Interviewer: The target is an anti-sigma factor antagonist from Micromonosporaceae.

Target sequence: MTDGRWEMSPDLESTAAELSLTVVRDGAEVRVAADGEVDMSTADSLRDCLDELLDQKPEKVVVDLAGVTFLDSSGIATLVRAYNRAINQGAGLNVVNCQANVRRVLELTGLLAVMTEGT

Starting minibinder: EDIFEEVLEKLPGYVDVTLVEEYEIGNFIVFLFRVEFGGKTYFLLLVRPKNDDDDDRFLLTFRFRDKDGKRRTVIIYTEDGDIRILIYEDDDDQ

Predicted starting complex, target first:
Amino acid sequence: MTDGRWEMSPDLESTAAELSLTVVRDGAEVRVAADGEVDMSTADSLRDCLDELLDQKPEKVVVDLAGVTFLDSSGIATLVRAYNRAINQGAGLNVVNCQANVRRVLELTGLLAVMTEGT
Amino acid sequence: EDIFEEVLEKLPGYVDVTLVEEYEIGNFIVFLFRVEFGGKTYFLLLVRPKNDDDDDRFLLTFRFRDKDGKRRTVIIYTEDGDIRILIYEDDDDQ
């Protein structure tokens, strides 16, 4: 009856970030709520989640960043990749609820409007 | 590209840069570079408007812990053709 969660400290030493993803499906729309930090150590987890959801051919994916406290360049690229994939398969993807620091980072890239359009 | 090289010149030590991914999104082309420097790996984003090569936007964001153990965020970006650096401590709602 071992819970390894409490003894997982060494895994945290290799990265400074944790990311938790919650998926809610409502018909043809899927919402992914992200909680934590998106950087090079967690971005693959977000990518894999979005890829799995897009494999199911939703009409729209909503990425809810209300719980995201940090988003670096690798995280932005992950969102761009998913957006590009959604458009190519005839779906939509947008980002909602960005905290001020994340919104500023997206704004500095010029991608904020594209990622939030249609919300 | 000149802004990209200018930022790399401000980094101390040897820098190794590799283009990892390239995507089109809206009216932009987005490039993701892997930058290796100081034994660590970072990611740099370059966003180029399709209609205006002079308005490339650069973003490099990472975190480090200072000698007191406090985590700090570094944002290196372009604004009006100039490279800007913003550094702040993570514990505050800024």
């Amino acid at each position: 009856m071992t819970d390894g969660r409490w003894e997982m400290s060494p895994d945290l030493e290799s990265t400074a970030a944790e990311l938790s993803l919650t998926v809610v499906r409502d018909g043809a729309e899927v919402r992914v709520a992200a909680d934590g930090e998106v950087d090079m150590s967690t971005a693959d987890s977000l990518r894999d989640c979005l890829d799995e959801l897009l494999d199911q051919k939703p009409e729209k994916v909503v990425v809810d960043l209300a719980g995201v406290t940090f988003l670096d360049s690798s995280g932005i690229a992950t969102l761009v990749r998913a957006y590009n994939r959604a458009i190519n398969q005839g779906a939509g993807l947008n980002v909602v609820n960005c905290q001020a620091n994340v919104r500023r980072v997206l704004e500095l890239t010029g991608l904020l409007a594209v990622m939030t359009e249609g919300t | 590209e000149d802004i990209f090289e200018e930022v790399l010149e401000k980094l101390p030590g040897y820098v190794d840069v590799t283009l990892v991914e390239e995507y089109e999104i809206g009216n932009f082309i987005v490039f993701l570079f892997r930058v290796e420097f100081g034994g660590k790996t970072y990611f740099l984003l370059l966003v180029r408007p399709k209609n205006d090569d002079d308005d490339d936007r650069f973003l490099l964001t990472f975190r480090f812990r200072d000698k007191d153990g406090k985590r700090r965020t570094v944002i290196i970006y372009t604004e009006d053709g100039d490279i800007r650096i913003l550094i702040y401590e993570d514990d505050d709602d800024q």

Designer: The structures here are computed, so every effect on binding is a prediction rather than a measurement.

Interviewer: Take L60R/F62V. On the binder's fourth strand, Leu60 grazes the target's Ser73 and Phe62 grazes its Phe70. If the starting design acquires both mutations, which way would binding move?

Designer: Sharply downward, most likely. The mutant has no reliable predicted pose. Neither original residue makes much contact, so perhaps they support the binder's own fold, which a new charge or a smaller side chain could upset. We keep the starting design.

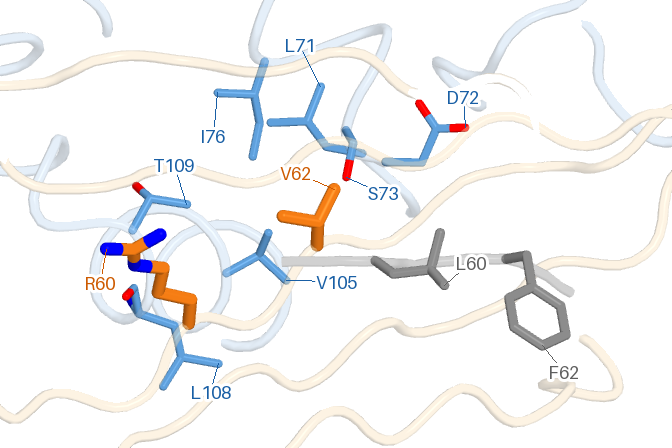
L60R/F62V laid onto the earlier design's pose near the target's Asp72, Ser73 and Ile76, with old side chains gray, new ones orange and target residues blue. Only one of the repeated predictions is pictured each time, with dashes for its possible hydrogen bonds; the discussion ignores those that don't recur across predictions.

Interviewer: In L44A/L86H, the binder's Leu44, on strand three, brushes the target's Ser73, and Leu86, on strand six, brushes its Arg104. True or false: this mutant binds less tightly than the starting design.

Designer: False; it is predicted to bind more tightly. Ala44 and His86 keep those faint contacts, while the binder's Thr41 loses the target's Met40 and its Thr61 loses Phe70. The contacts don't explain the gain, and neither mutation can take sole credit. This becomes the best design so far.

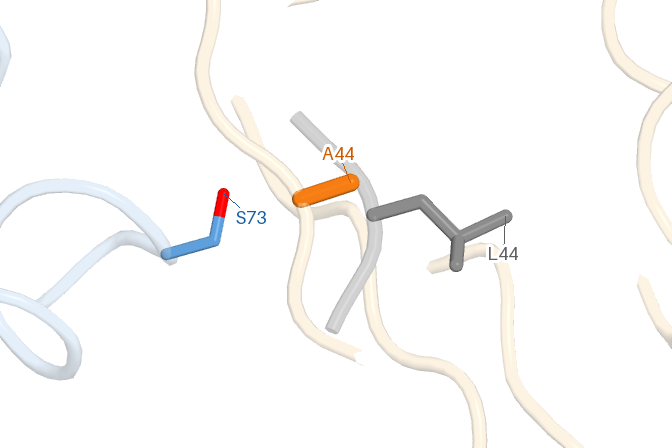
L44A beside the target's Ser73.

Interviewer: What about L11I/I25M? The binder's Leu11, in a loop, rests on the target's Trp6, and Ile25, on strand one, lies against its Val80, Tyr83 and Val114. Worth it?

Designer: Not for binding; no real change is expected. Met25 additionally reaches the target's Leu111 and Met115, but Ile11 has no lasting contact. The pose shifts, costing the binder's Glu24 its backbone hydrogen bond to Asn84 and its Val30 the contact with Val80. Gains and losses may cancel, and neither mutation stays.

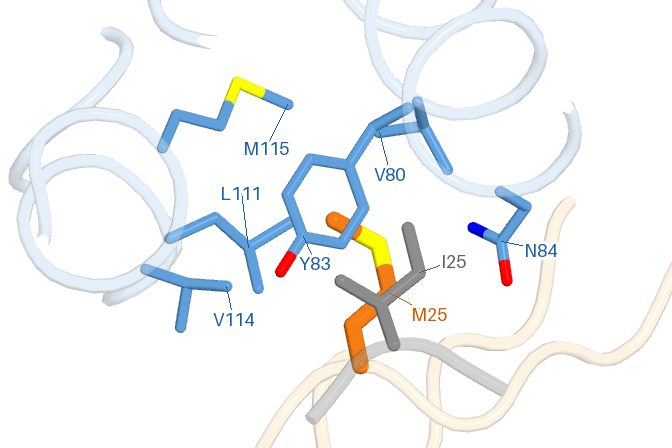
I25M among the target's Val80, Tyr83, Leu111, Val114 and Met115.

Interviewer: The binder's Phe28, on strand two, covers the target's Leu111 and Val114. Its Phe43, on strand three, meets Ser74 and makes a backbone hydrogen bond to Ser73. With F28L/F43M, is binding tightened or loosened?

Designer: Seemingly neither, in the prediction. Leu28 only skims its patch, and the binder's Glu24 and Val30 lose hold of Asn84 and Leu111. Met43 keeps both interactions, suggesting that they don't need a ring. We leave this pair out.

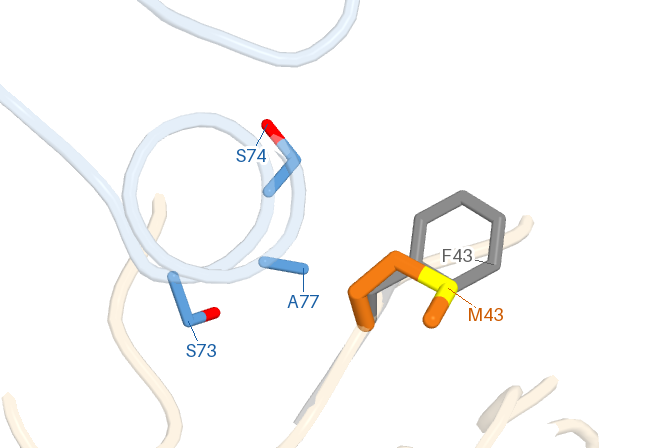
F43M near the target's Ser73, Ser74 and Ala77.

Interviewer: The binder's Val47, on strand three, sits against the target's Thr109 and Leu111, and Lys67, in a loop, grazes its Glu7. If the best design so far acquires V47W/K67H, where does binding go?

Designer: Far downward, the prediction says. Trp47 keeps the same partners and His67 hydrogen-bonds to Glu7, but the binder's Phe28 comes off Leu111 and Val114, and its Val30 comes off Val80. The bulky tryptophan may prop its neighbours away from the hydrophobic surface. Both mutations are dropped.

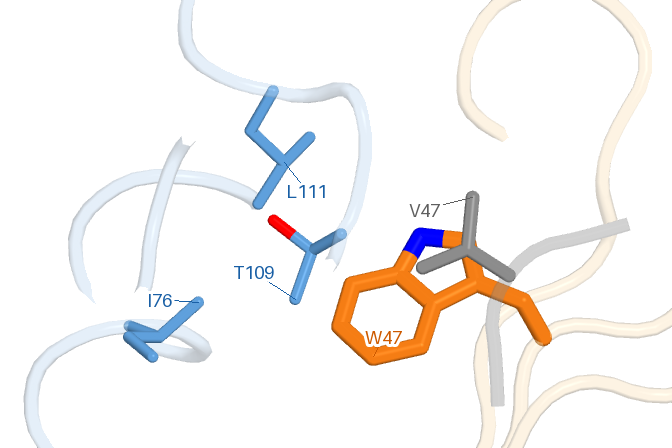
V47W by the target's Ile76, Thr109 and Leu111.

Interviewer: In G13Y/I25W, the binder's Gly13 is a loop residue with no lasting target contact, and Ile25 lies on the target's Val80, Tyr83 and Val114. True or false: this binds less tightly than the best design so far.

Designer: True, and the predicted loss is large. Tyr13 finds no partner. Trp25 adds the target's Asn84, Leu111 and Met115, but the binder's Phe28 and Val30 both lose Leu111. A rigid ring may crowd a site that accommodates flexible methionine, though replacing glycine could also strain the loop. Neither is kept.

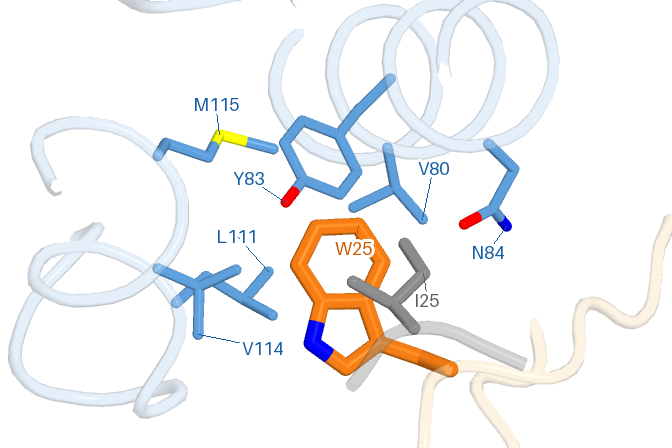
I25W among the target's Val80, Tyr83, Asn84, Leu111, Val114 and Met115.

Interviewer: Consider F43T/F62Y. The binder's Phe43 has its backbone bond to the target's Ser73 and touches Ser74, while Phe62 now leans on its Trp6. Is the pair worth having?

Designer: Probably, yes. A gain in binding is predicted. Thr43 preserves both interactions, and Tyr62 has no persistent contact. The pose shifts, bringing the binder's Leu32 against Arg81 and breaking its Glu24 bond to Asn84. Small, polar threonine may suit the serines, but either mutation could be responsible. Both join L44A/L86H in the best design so far.

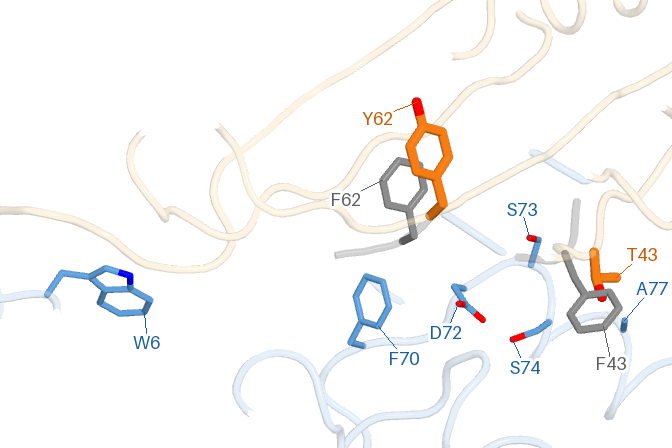
F43T/F62Y with the target's Trp6, Phe70, Asp72, Ser73 and Ser74.

Interviewer: The binder's Phe64, on strand four, has no regular target partner, and Ile75, on strand five, just reaches the target's Leu108. Does F64Y/I75V tighten or loosen binding?

Designer: Neither, by the look of the prediction. Tyr64 remains unengaged, Val75 still brushes Leu108, and the binder's Leu59 gains contact with that leucine. These conservative swaps probably lie too far toward the edge to matter, and we pass over them.

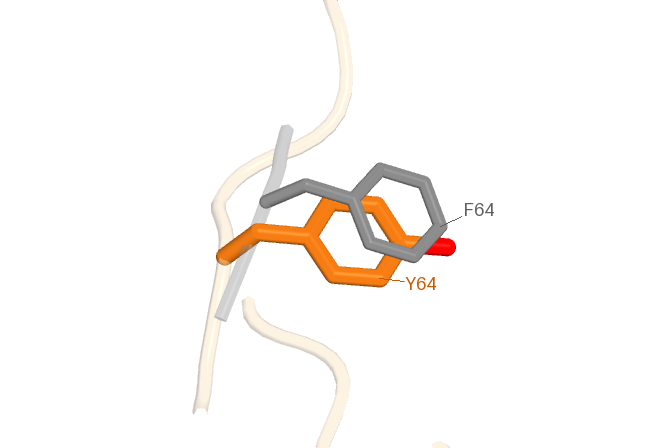
F64Y, with no target residue close enough to be drawn.

Interviewer: The binder's Lys10, in its first helix, and Tyr14, in a loop, have no sustained contact with the target. Suppose it acquires K10H/Y14F. Which way does binding move?

Designer: Probably nowhere; the prediction stays flat. His10 and Phe14 don't engage the target either, so the lost charge and hydroxyl presumably matter little to the interface. The design stays as it is.

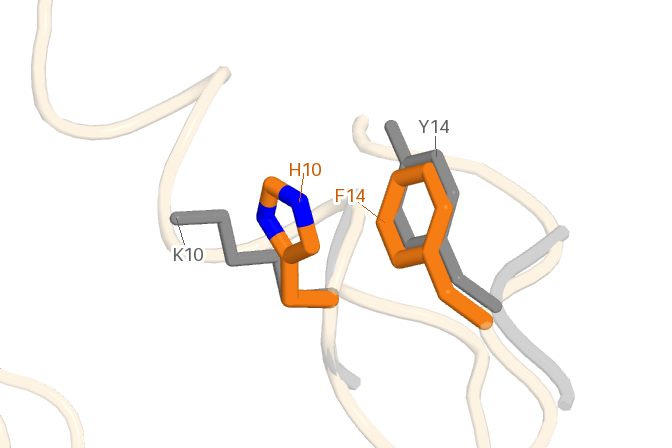
K10H/Y14F, with no target residue near enough to show.

Interviewer: In E24T/R57E, the binder's Glu24, on strand one, now only grazes the target's Asn84, while Arg57, on strand four, lies over its Thr109 and Gly110. True or false: this binds less tightly than the best design so far.

Designer: True, weaker binding is predicted. Thr24 still grazes Asn84. Glu57 keeps Thr109 but loses Gly110, although the binder's Leu59 picks up Leu108. Glutamate is shorter than arginine and brings negative charge toward the target's Glu107, which could account for the decline. We discard the pair.

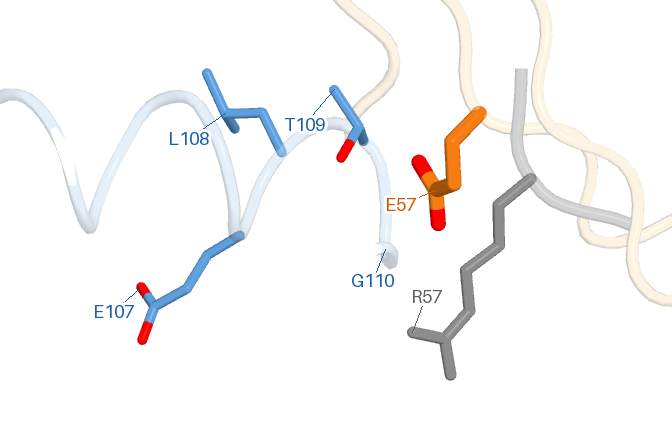
R57E near the target's Glu107, Leu108, Thr109 and Gly110.

Interviewer: How about I75V/D92S? The binder's Ile75 brushes the target's Leu108, and Asp92, in a loop, has no lasting contact. Worth doing?

Designer: Not for binding, where no change is expected. Val75 keeps the light touch and Ser92 stays unengaged. Both mutants containing I75V come out level, which suggests that isoleucine's extra methyl group contributes little. Neither mutation is carried forward.

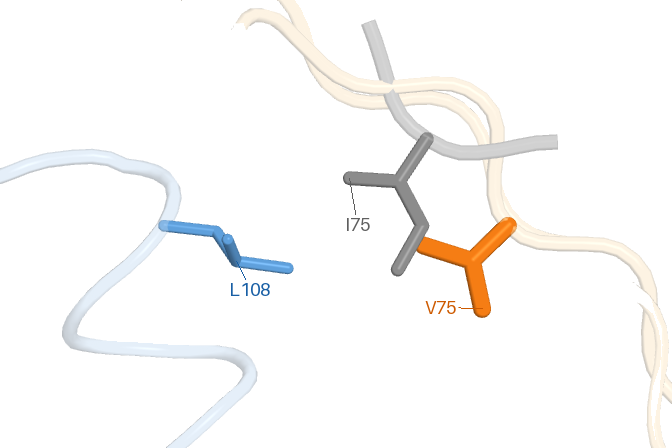
I75V next to the target's Leu108.

Interviewer: The binder's Leu60 skims the target's Ser73, and Arg71, on strand five, rests against its Thr15. With L60E/R71E, is binding tightened or loosened?

Designer: Greatly loosened, according to the prediction, and no dependable pose emerges. Position 60 has now fared badly with either charge, hinting at a structural role for leucine. Glu71 might also repel the target's nearby Glu37, so the cause remains uncertain. Both are set aside.

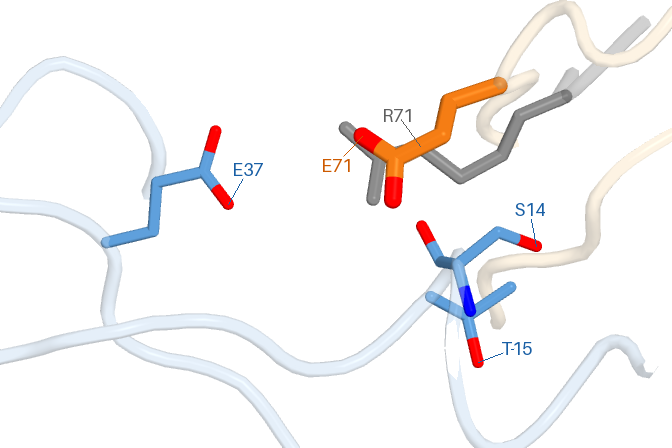
R71E laid onto the earlier design's pose, near the target's Ser14, Thr15 and Glu37.

Interviewer: The binder's Leu45, on strand three, presses against the target's Ser73 and Ile76, while Asp91, in a loop, has no steady partner. If we add L45E/D91P, what happens to binding?

Designer: It most likely falls steeply. The prediction gives no trustworthy pose. Glutamate would bury a charge against hydrophobic Ile76, paying to shed its water with little in return. That seems the likelier cause, though the proline isn't tested alone. We take neither.

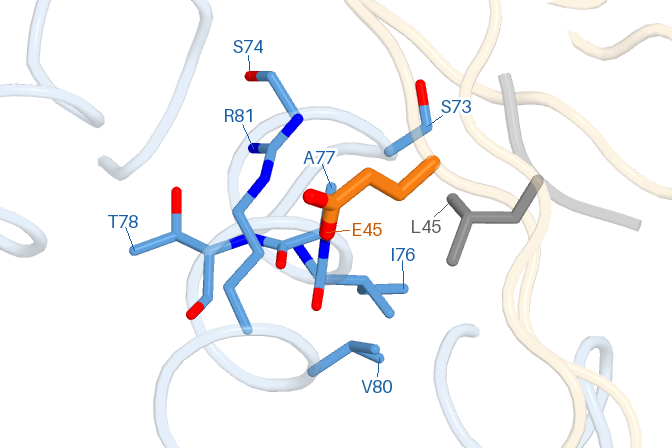
L45E laid onto the earlier design's pose, facing the target's Ser73, Ile76, Ala77 and Val80.

Interviewer: On the binder's fourth strand, Arg63 forms a salt bridge with the target's Glu37 and lies against Phe70. Arg65 lightly touches its Ser9, Asp11, Ser14 and Thr15. True or false: R63F/R65E binds less tightly than the best design so far.

Designer: True, it is expected to bind less tightly. Phe63 keeps Phe70 and meets the target's Asp39, but cannot form the salt bridge. Glu65 only brushes Ser9 and Leu12. This acidic region probably prefers positive partners, so both arginines stay.

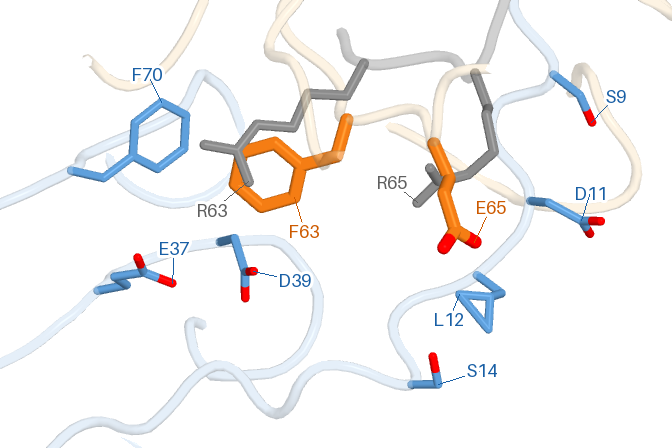
R63F/R65E near the target's Ser9, Asp11, Leu12, Glu37, Asp39 and Phe70.

Interviewer: Take L45V/L60E. The binder's Leu45 contacts the target's Ser73 and Ile76, and Leu60 grazes Ser73. Is that worth it?

Designer: Probably not; binding is predicted to fall a long way. Val45 holds Ile76 but loses Ser73, Glu60 still grazes Ser73, and the binder's Phe28 loses Leu111. Valine may be too short, but every mutant with a charge at position 60 fares very poorly, making L60E a strong suspect. Both leucines remain.

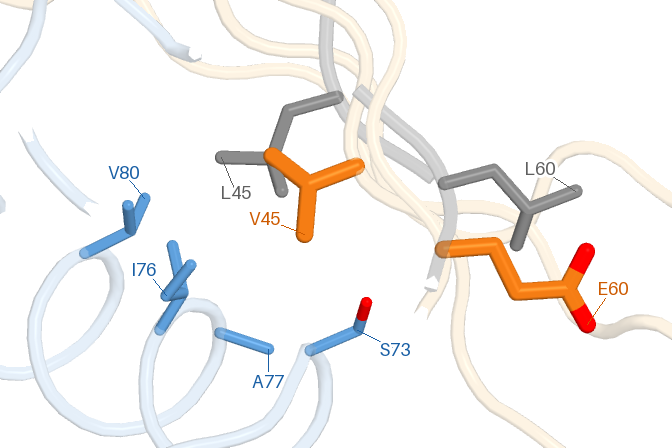
L45V/L60E with the target's Ser73, Ile76, Ala77 and Val80.

Interviewer: The binder's Ile25 now rests on the target's Val80 and Tyr83, and Tyr77, on strand five, on its Leu108. Does I25L/Y77D tighten or loosen binding?

Designer: It loosens it, going by the prediction. Leu25 and Asp77 keep those partners, the binder's Glu24 regains its backbone bond to Asn84, and its Lys40 meets the target's Met40. Contacts alone don't explain the loss. Plausibly, a small charged aspartate covers Leu108 less well than an aromatic ring. The pair is not adopted.

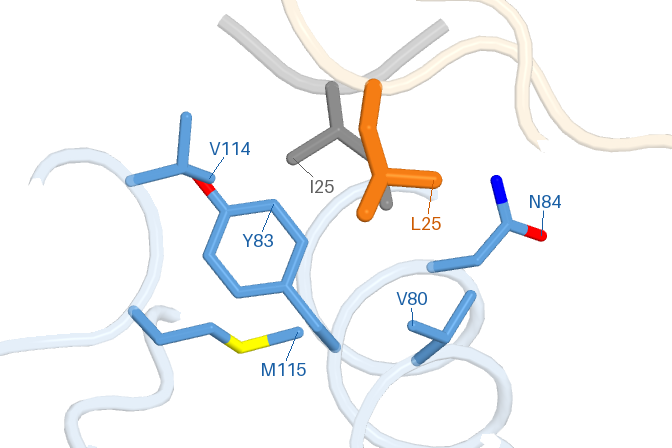
I25L beside the target's Val80, Tyr83, Asn84, Val114 and Met115.

Interviewer: Which design comes out best overall?

Designer: The one carrying F43T/L44A/F62Y/L86H. It is predicted to bind better than the start, with a confidently modelled interface.

Final sequence: EDIFEEVLEKLPGYVDVTLVEEYEIGNFIVFLFRVEFGGKTYTALLVRPKNDDDDDRFLLTYRFRDKDGKRRTVIIYTEDGDIRIHIYEDDDDQ

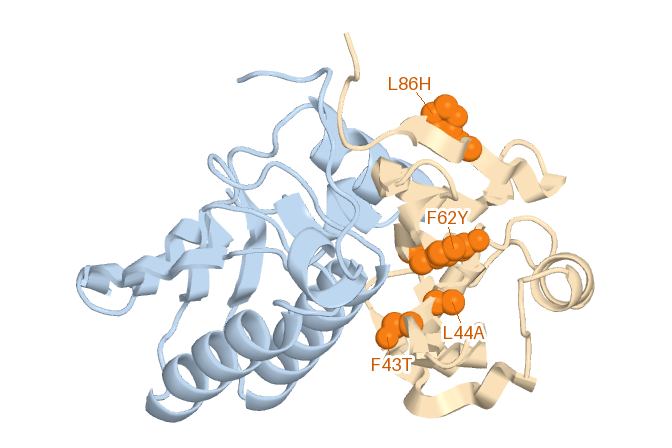
The whole final complex, with the target pale blue, the binder pale orange and side chains that differ from the start as orange spheres.

Interviewer: What does this target want from a binder?

Designer: The predictions favor a sheet laying hydrophobic side chains across the target's helices. The binder's Tyr23, Ile25, Phe28, Val30, Leu32, Leu45 and Val47 cover the target's Ile76, Ala77, Val80, Tyr83, Leu111 and Val114, while its Leu59 meets Thr109 and its Tyr77 meets Leu108. At the target's Ser73, the binder's Thr43 and Thr61 supply hydrogen bonds involving the backbone, and position 43 needs no ring. Around the edge, the binder's Arg63 pairs with Glu37 and its Glu21 with Arg81, while its Arg57 lies over Thr109 and Gly110.

The predictions argue against tryptophan at binder positions 25 and 47, charge at 45, 60 and 77, and replacing the arginines at 57, 63, 65 and 71 with acidic or neutral residues. Because the mutations come in pairs, each of these is an inference. Extra contacts at one position can come with losses next door, so the fit of the whole face appears to matter most.